# A minibinder for a putative pterin-4-alpha-carbinolamine dehydratase

A helical phenylalanine, followed closely in sequence by three acidic residues, marked this site on a putative pterin-4-alpha-carbinolamine dehydratase from Bacteroidota.

Target sequence: MEKLTETQINESLKQLEGWAFDGETIHKSFKFNDFKETFSLMTQIAFECEDLNHHPNWENVYNNLTIKLNTHDADGITKKDFELADAIEKIIKNK

Starting binder, 91 residues: SNLNDKKGVRKLVKKLKAFKKALKEETIYKMLVDMVDKVFKEEEKELMKKASEDDVKWLAKISALIANRIKSPKLKKLSEEIEEVAEALLA

Predicted complex (target, then binder):
Amino acid sequence: MEKLTETQINESLKQLEGWAFDGETIHKSFKFNDFKETFSLMTQIAFECEDLNHHPNWENVYNNLTIKLNTHDADGITKKDFELADAIEKIIKNK
Amino acid sequence: SNLNDKKGVRKLVKKLKAFKKALKEETIYKMLVDMVDKVFKEEEKELMKKASEDDVKWLAKISALIANRIKSPKLKKLSEEIEEVAEALLA
């Protein structure tokens, strides 16, 4: 999987709302109504991660979910990271 | 509702424990197993303190969602049993 350049990352971020690049990951924080909703969405996201064979670093505190994506094998950001970000956004929009 | 029925609540907790055990046996999704184990353990404690309609409804819903995605006959049967106990408690 080919590592994206910072220019390519910035162009791809234009297609996503609220995602940012910090030099190591693309990331976004989400706030939901309560824990049960958050956990139910994380469950659906976990299944999608397995389907795509790509997994986030994430942190959940009550109704807050912070998601960080990168591709360890490429030591950077790849198209897989953006594929997963897009899948996550679709799950959350369709809740 | 029958949310004060301690026998019914204990039956629900027993089914949740069985579901967690079956999940560990039926899936390679370690992230999911760890997430469910932690959350169901806390919900079992809350049910034993004071069962709420929201908790009972949610536990039935989330167990069915998981069972349907994994497509395990064992998990499906357990989720249906959880639904039955939940319906009795909510009646």

That phenylalanine, Phe47, lay against binder residues Tyr29, Leu32, Arg69 and Ile70. All structures were predicted, and each effect on binding was a computational judgment of the modelled interface, never a measurement. Each design was made from, and compared with, the best so far, called the incumbent.

## 1. Glutamine in place of Val39

Val39, in binder helix 2, rested on target Phe35 and Phe39. Its replacement was neutral by the score. Glutamine touched both rings, perhaps through its methylene groups, but was not adopted.

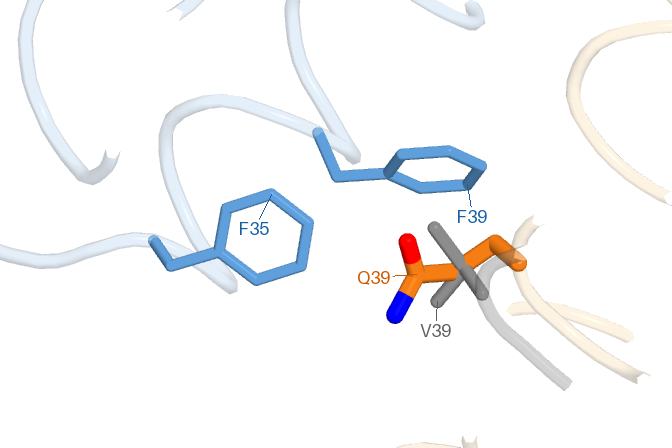
Glutamine (orange) in place of binder Val39 (gray), with target Phe35 and Phe39 (blue). Throughout, dashed lines are the polar contacts of just the one model drawn; the text goes by what most predictions agree on, which may be fewer bonds.

## 2. Tyrosine in place of Arg69

Arg69, in binder helix 3, lay on target Phe47 and formed a salt bridge with Asp51. The design underperformed in silico. Tyrosine kept the ring contact and hydrogen-bonded to Asp51 and the Phe47 backbone, while binder Ile66 lost target Thr43. Neutral hydrogen bonds probably compensated poorly for the charge pair.

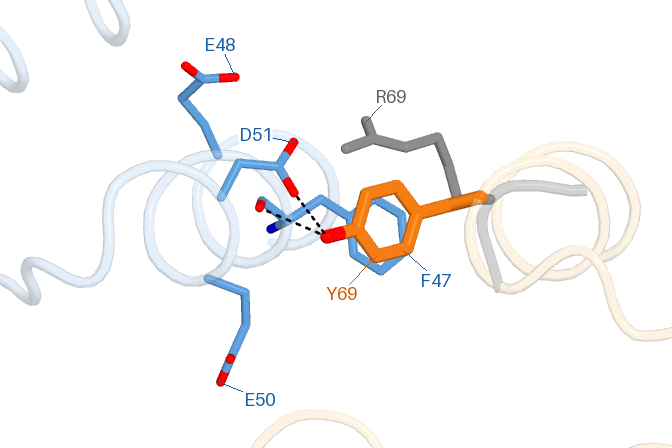
Tyrosine in place of Arg69, with target Phe47, Glu48, Glu50 and Asp51.

## 3. Valine in place of Leu32

Leu32, in binder helix 2, touched only target Phe47. The valine design was superior by the score and became the incumbent. Valine met both Ala46 and Phe47, and the backbones of binder Lys30 and Met31 gained hydrogen bonds to target Glu50. Met31 also exchanged target His55 for Glu50 as a packing partner, while binder Ile62 left target Phe39. The shorter side chain may have let the helix settle closer.

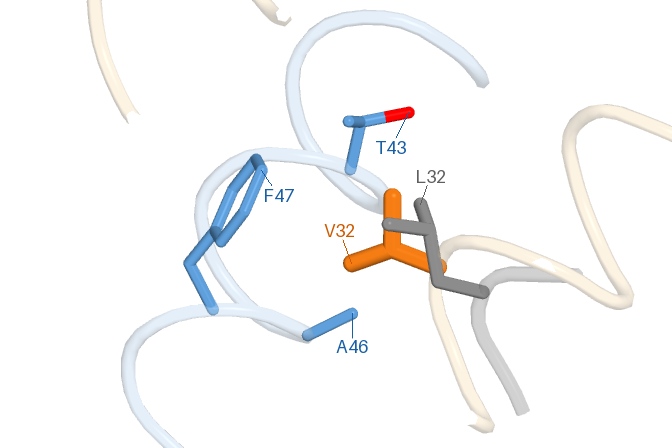
Valine in place of Leu32, with target Thr43, Ala46 and Phe47.

## 4. Leucine in place of Tyr29

The binder's loop residue Tyr29 lay against target Phe47 and Glu50 and hydrogen-bonded to Asp51. Leucine was computed to be strongly unfavorable. It preserved the packing, but the Asp51 bond and both backbone bonds to Glu50 disappeared, suggesting that tyrosine helped position the adjoining helix.

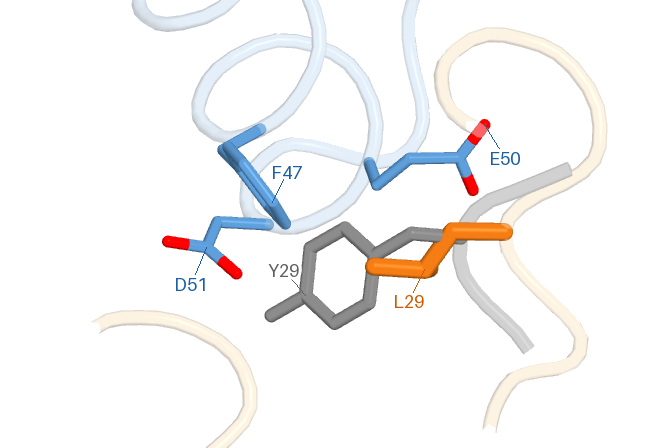
Leucine in place of Tyr29, with target Phe47, Glu50 and Asp51.

## 5. Methionine in place of Val39

Binder Val39 spanned target Phe35 and Phe39. With methionine, the design was inferior by the score. The longer side chain touched only Phe39, and the loss of Phe35 may have been the cost.

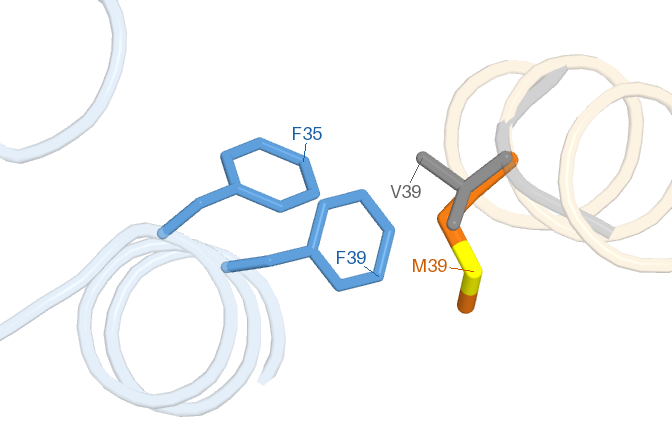
Methionine in place of Val39, with target Phe35 and Phe39.

## 6. Valine in place of Ile66

Ile66, in binder helix 3, sat against target Thr43. The replacement made little difference in silico, and the incumbent stood. Valine only grazed Thr43 and Phe47, but binder Ile62 regained target Phe39, possibly in compensation.

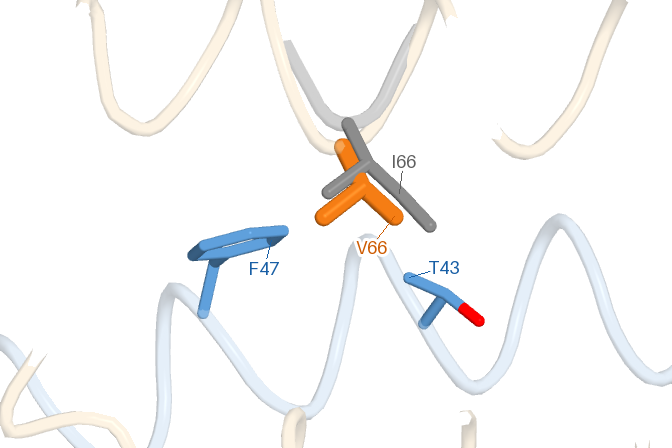
Valine in place of Ile66, with target Thr43 and Phe47.

## 7. Lysine in place of Tyr29

Binder Tyr29 engaged target Phe47 and the acids Glu50 and Asp51. Lysine underperformed badly in silico. It reached Phe47 and Glu50 but formed no bond to Asp51, and binder Met31 lost its packing against Glu50. A complementary charge apparently could not substitute for the rigid phenol.

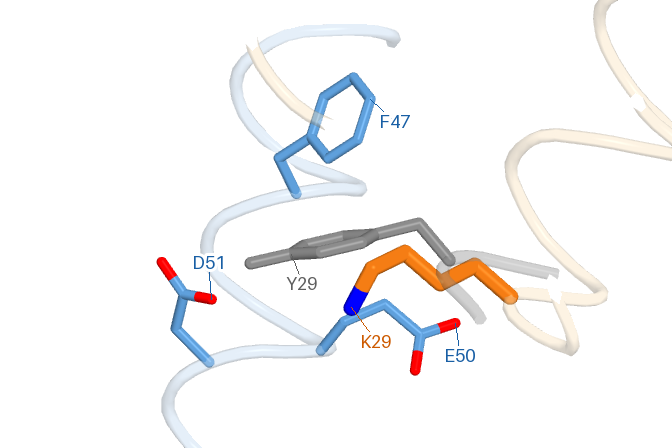
Lysine in place of Tyr29, with target Phe47, Glu50 and Asp51.

## 8. Tyrosine in place of Val39

Binder Val39 offered target Phe35 and Phe39 a compact nonpolar surface. Tyrosine was computed to be unfavorable. It kept both contacts and added a hydrogen bond to target Asn60, and packing increased elsewhere, so the contacts did not explain the result.

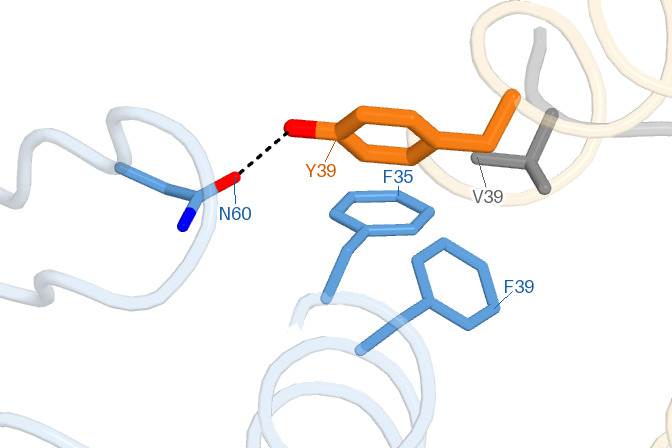
Tyrosine in place of Val39, with target Phe35, Phe39 and Asn60.

## 9. Isoleucine in place of Val39

This replacement added one carbon where binder Val39 met target Phe35 and Phe39. The design was about level by the score, and valine stayed. Isoleucine held both rings, as its similar branched shape would suggest.

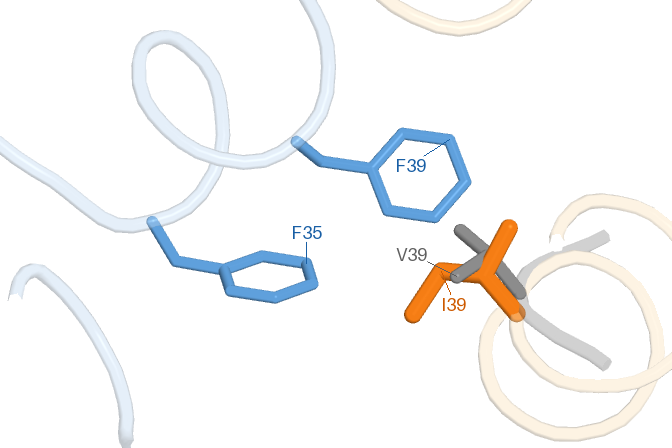
Isoleucine in place of Val39, with target Phe35 and Phe39.

## 10. Asparagine in place of Tyr29, glycine in place of Met31

Binder Tyr29 contacted target Phe47, Glu50 and Asp51, while Met31, in helix 2, nestled among target Ala46, Glu50, Pro56 and Trp58. The pair was far inferior by the score. Asparagine touched Glu50 and hydrogen-bonded to the Ala46 backbone, glycine made no lasting contact, and both backbone bonds to Glu50 vanished. Lost packing probably contributed, though neither replacement could be blamed alone.

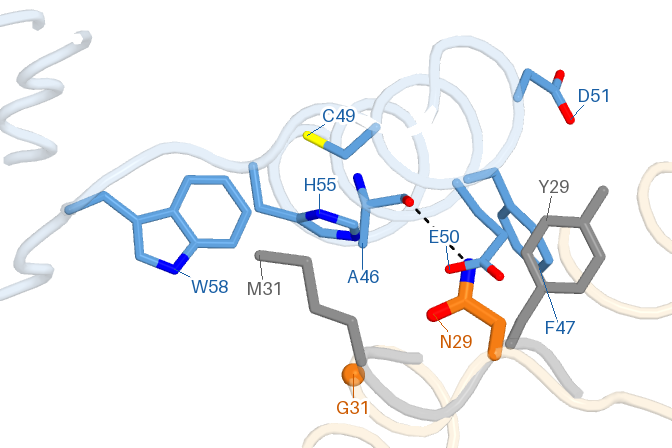
Asparagine and glycine in place of Tyr29 and Met31, with target residues including Ala46, Phe47, Glu50 and Trp58.

## 11. Phenylalanine in place of Ile82

Ile82, in binder helix 4, had no persistent contact with the target. The design outperformed the incumbent in silico and succeeded it. Phenylalanine also stayed off the interface, yet binder Met35 gained target Ala46, and binder Val36 and Ile62 gained target Phe39. Repacking within the binder may have adjusted its contact helices.

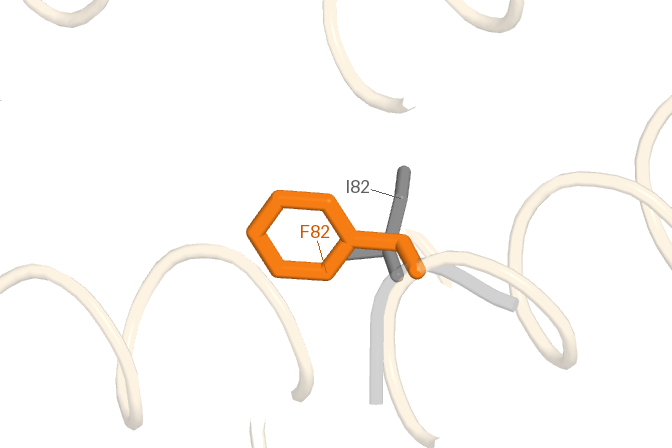
Phenylalanine in place of Ile82, with no target residue near enough to show.

## 12. Valine in place of Ile62

Ile62, in binder helix 3, leaned on target Phe39 and Ser40. Shortening it was computed to be unfavorable. Valine scarcely reached either, and the new contacts of binder Met35 and Val36 lapsed, suggesting that this position needed more bulk.

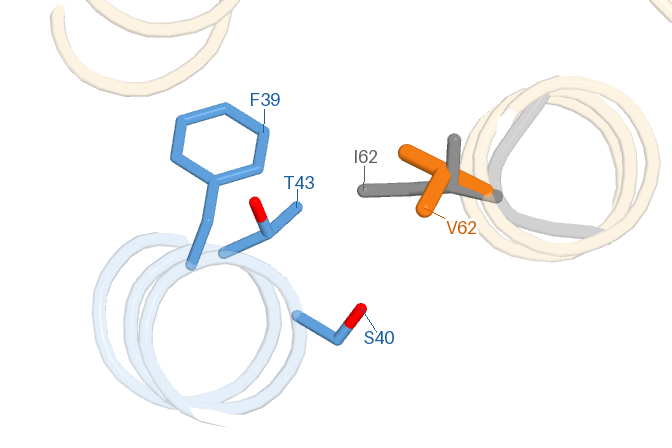
Valine in place of Ile62, with target Phe39, Ser40 and Thr43.

## 13. Phenylalanine in place of Met35, glutamine in place of Asp55

Met35, in binder helix 2, lay among target Phe39, Met42, Ala46 and Trp58; Asp55, in helix 3, formed a salt bridge with target Lys36. The design greatly underperformed in silico. Phenylalanine traded Ala46 and Trp58 for Thr43, and glutamine merely brushed Lys36. Poorer fit, the lost charge pair or both could have been responsible.

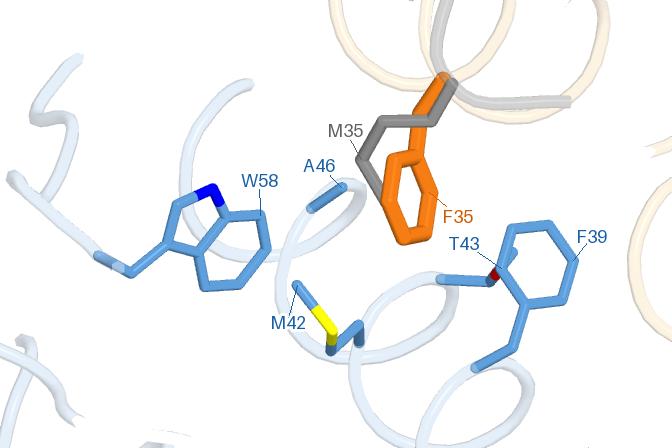
Phenylalanine in place of Met35, with target Phe39, Met42, Thr43, Ala46 and Trp58.

## 14. Glycine in place of Val39, lysine in place of Leu65

Binder Val39 touched target Phe35 and Phe39, and Leu65, in helix 3, touched target Gln44. Together the replacements were computed to be highly unfavorable. Glycine hardly met the rings, lysine found no stable partner, and hydrogen bonds to target Glu50 and Asp51 were lost, despite some new packing elsewhere. Glycine may also have loosened its helix, but the two effects were not separated.

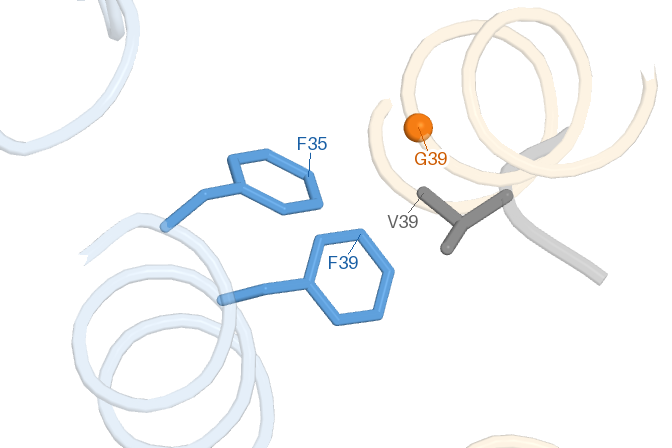
Glycine in place of Val39, with target Phe35 and Phe39.

## 15. Threonine in place of Val32

Binder Val32 covered target Ala46 and Phe47. Threonine was markedly inferior by the score. It kept Phe47 and made a backbone hydrogen bond to Glu50 but lost Ala46, and binder Met35 and Val36 each shed a contact. Its hydroxyl probably suited this nonpolar patch poorly.

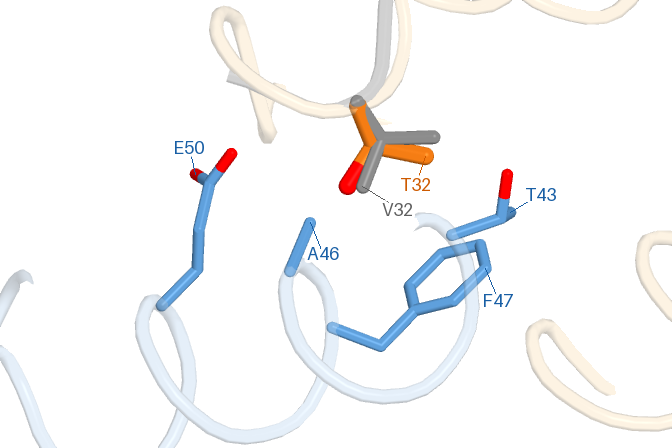
Threonine in place of Val32, with target Thr43, Ala46, Phe47 and Glu50.

## 16. Proline in place of Tyr29

Binder Tyr29 still linked target Phe47, Glu50 and Asp51. Proline underperformed in silico by a wide margin. Like leucine, it touched Phe47 and Glu50 but forfeited the Asp51 bond and both neighboring backbone bonds, again implying that packing alone was insufficient.

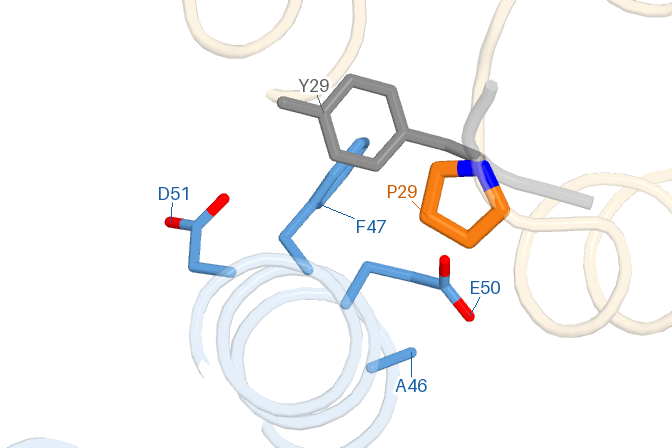
Proline in place of Tyr29, with target Ala46, Phe47, Glu50 and Asp51.

## 17. Leucine in place of Ile62, phenylalanine in place of Leu65

Binder Ile62 met target Phe39 and Ser40, and binder Leu65 met target Gln44. The pair was computed to be favorable and was kept. Leucine touched Phe39 and Thr43, while phenylalanine retained Gln44 and reached Phe47. The added aromatic contact may have helped, though neither replacement was tested alone.

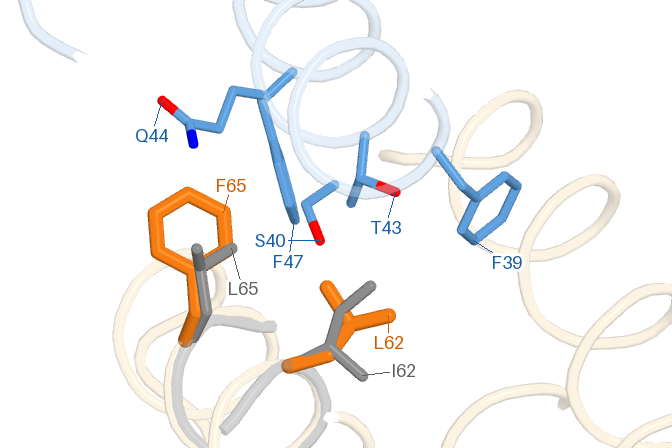
Leucine and phenylalanine in place of Ile62 and Leu65, with target Phe39, Ser40, Thr43, Gln44 and Phe47.

## What the predictions favored

Design 17, carrying Val32, Leu62, Phe65 and Phe82, was the best overall. It was far superior to the start by the score, and its interface was predicted with confidence.

Final sequence: SNLNDKKGVRKLVKKLKAFKKALKEETIYKMVVDMVDKVFKEEEKELMKKASEDDVKWLAKLSAFIANRIKSPKLKKLSEEFEEVAEALLA

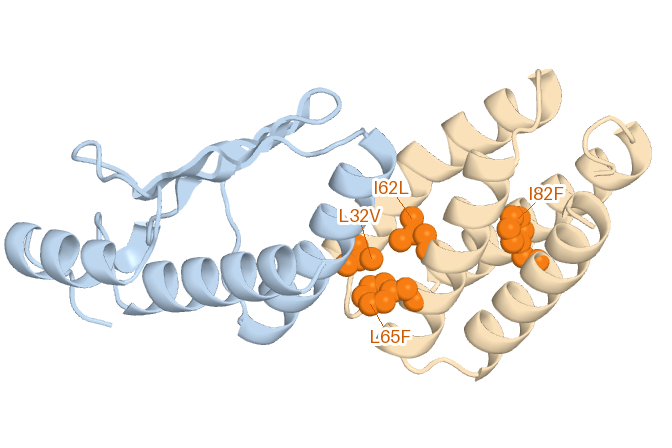
The final complex, with the target pale blue, the binder pale orange and side chains changed from the start as orange spheres.

The predictions favored nonpolar side chains fitted along the target's helical face from Phe35 to Phe47. On binder helix 2, that meant valine at 32, rather than leucine or threonine, with methionines at 31 and 35 reaching target Trp58, although these were replaced only in paired designs. Binder position 39 accepted valine, isoleucine or glutamine, but methionine and tyrosine were disfavored. On helix 3, Leu62 with Phe65 was preferred, and valine was tolerated at 66 but not at 62. Binder Phe82 helped from outside the interface.

At the target's acidic edge, the predictions favored binder residues that both covered Phe47 and bonded to Asp51: tyrosine at 29 and positively charged arginine at 69. Backbone hydrogen bonds to target Glu50 and the salt bridge from binder Asp55 to target Lys36 also featured in the best design. The clearest things to avoid, for predicted binding, were removing Tyr29 and placing a polar group at position 32.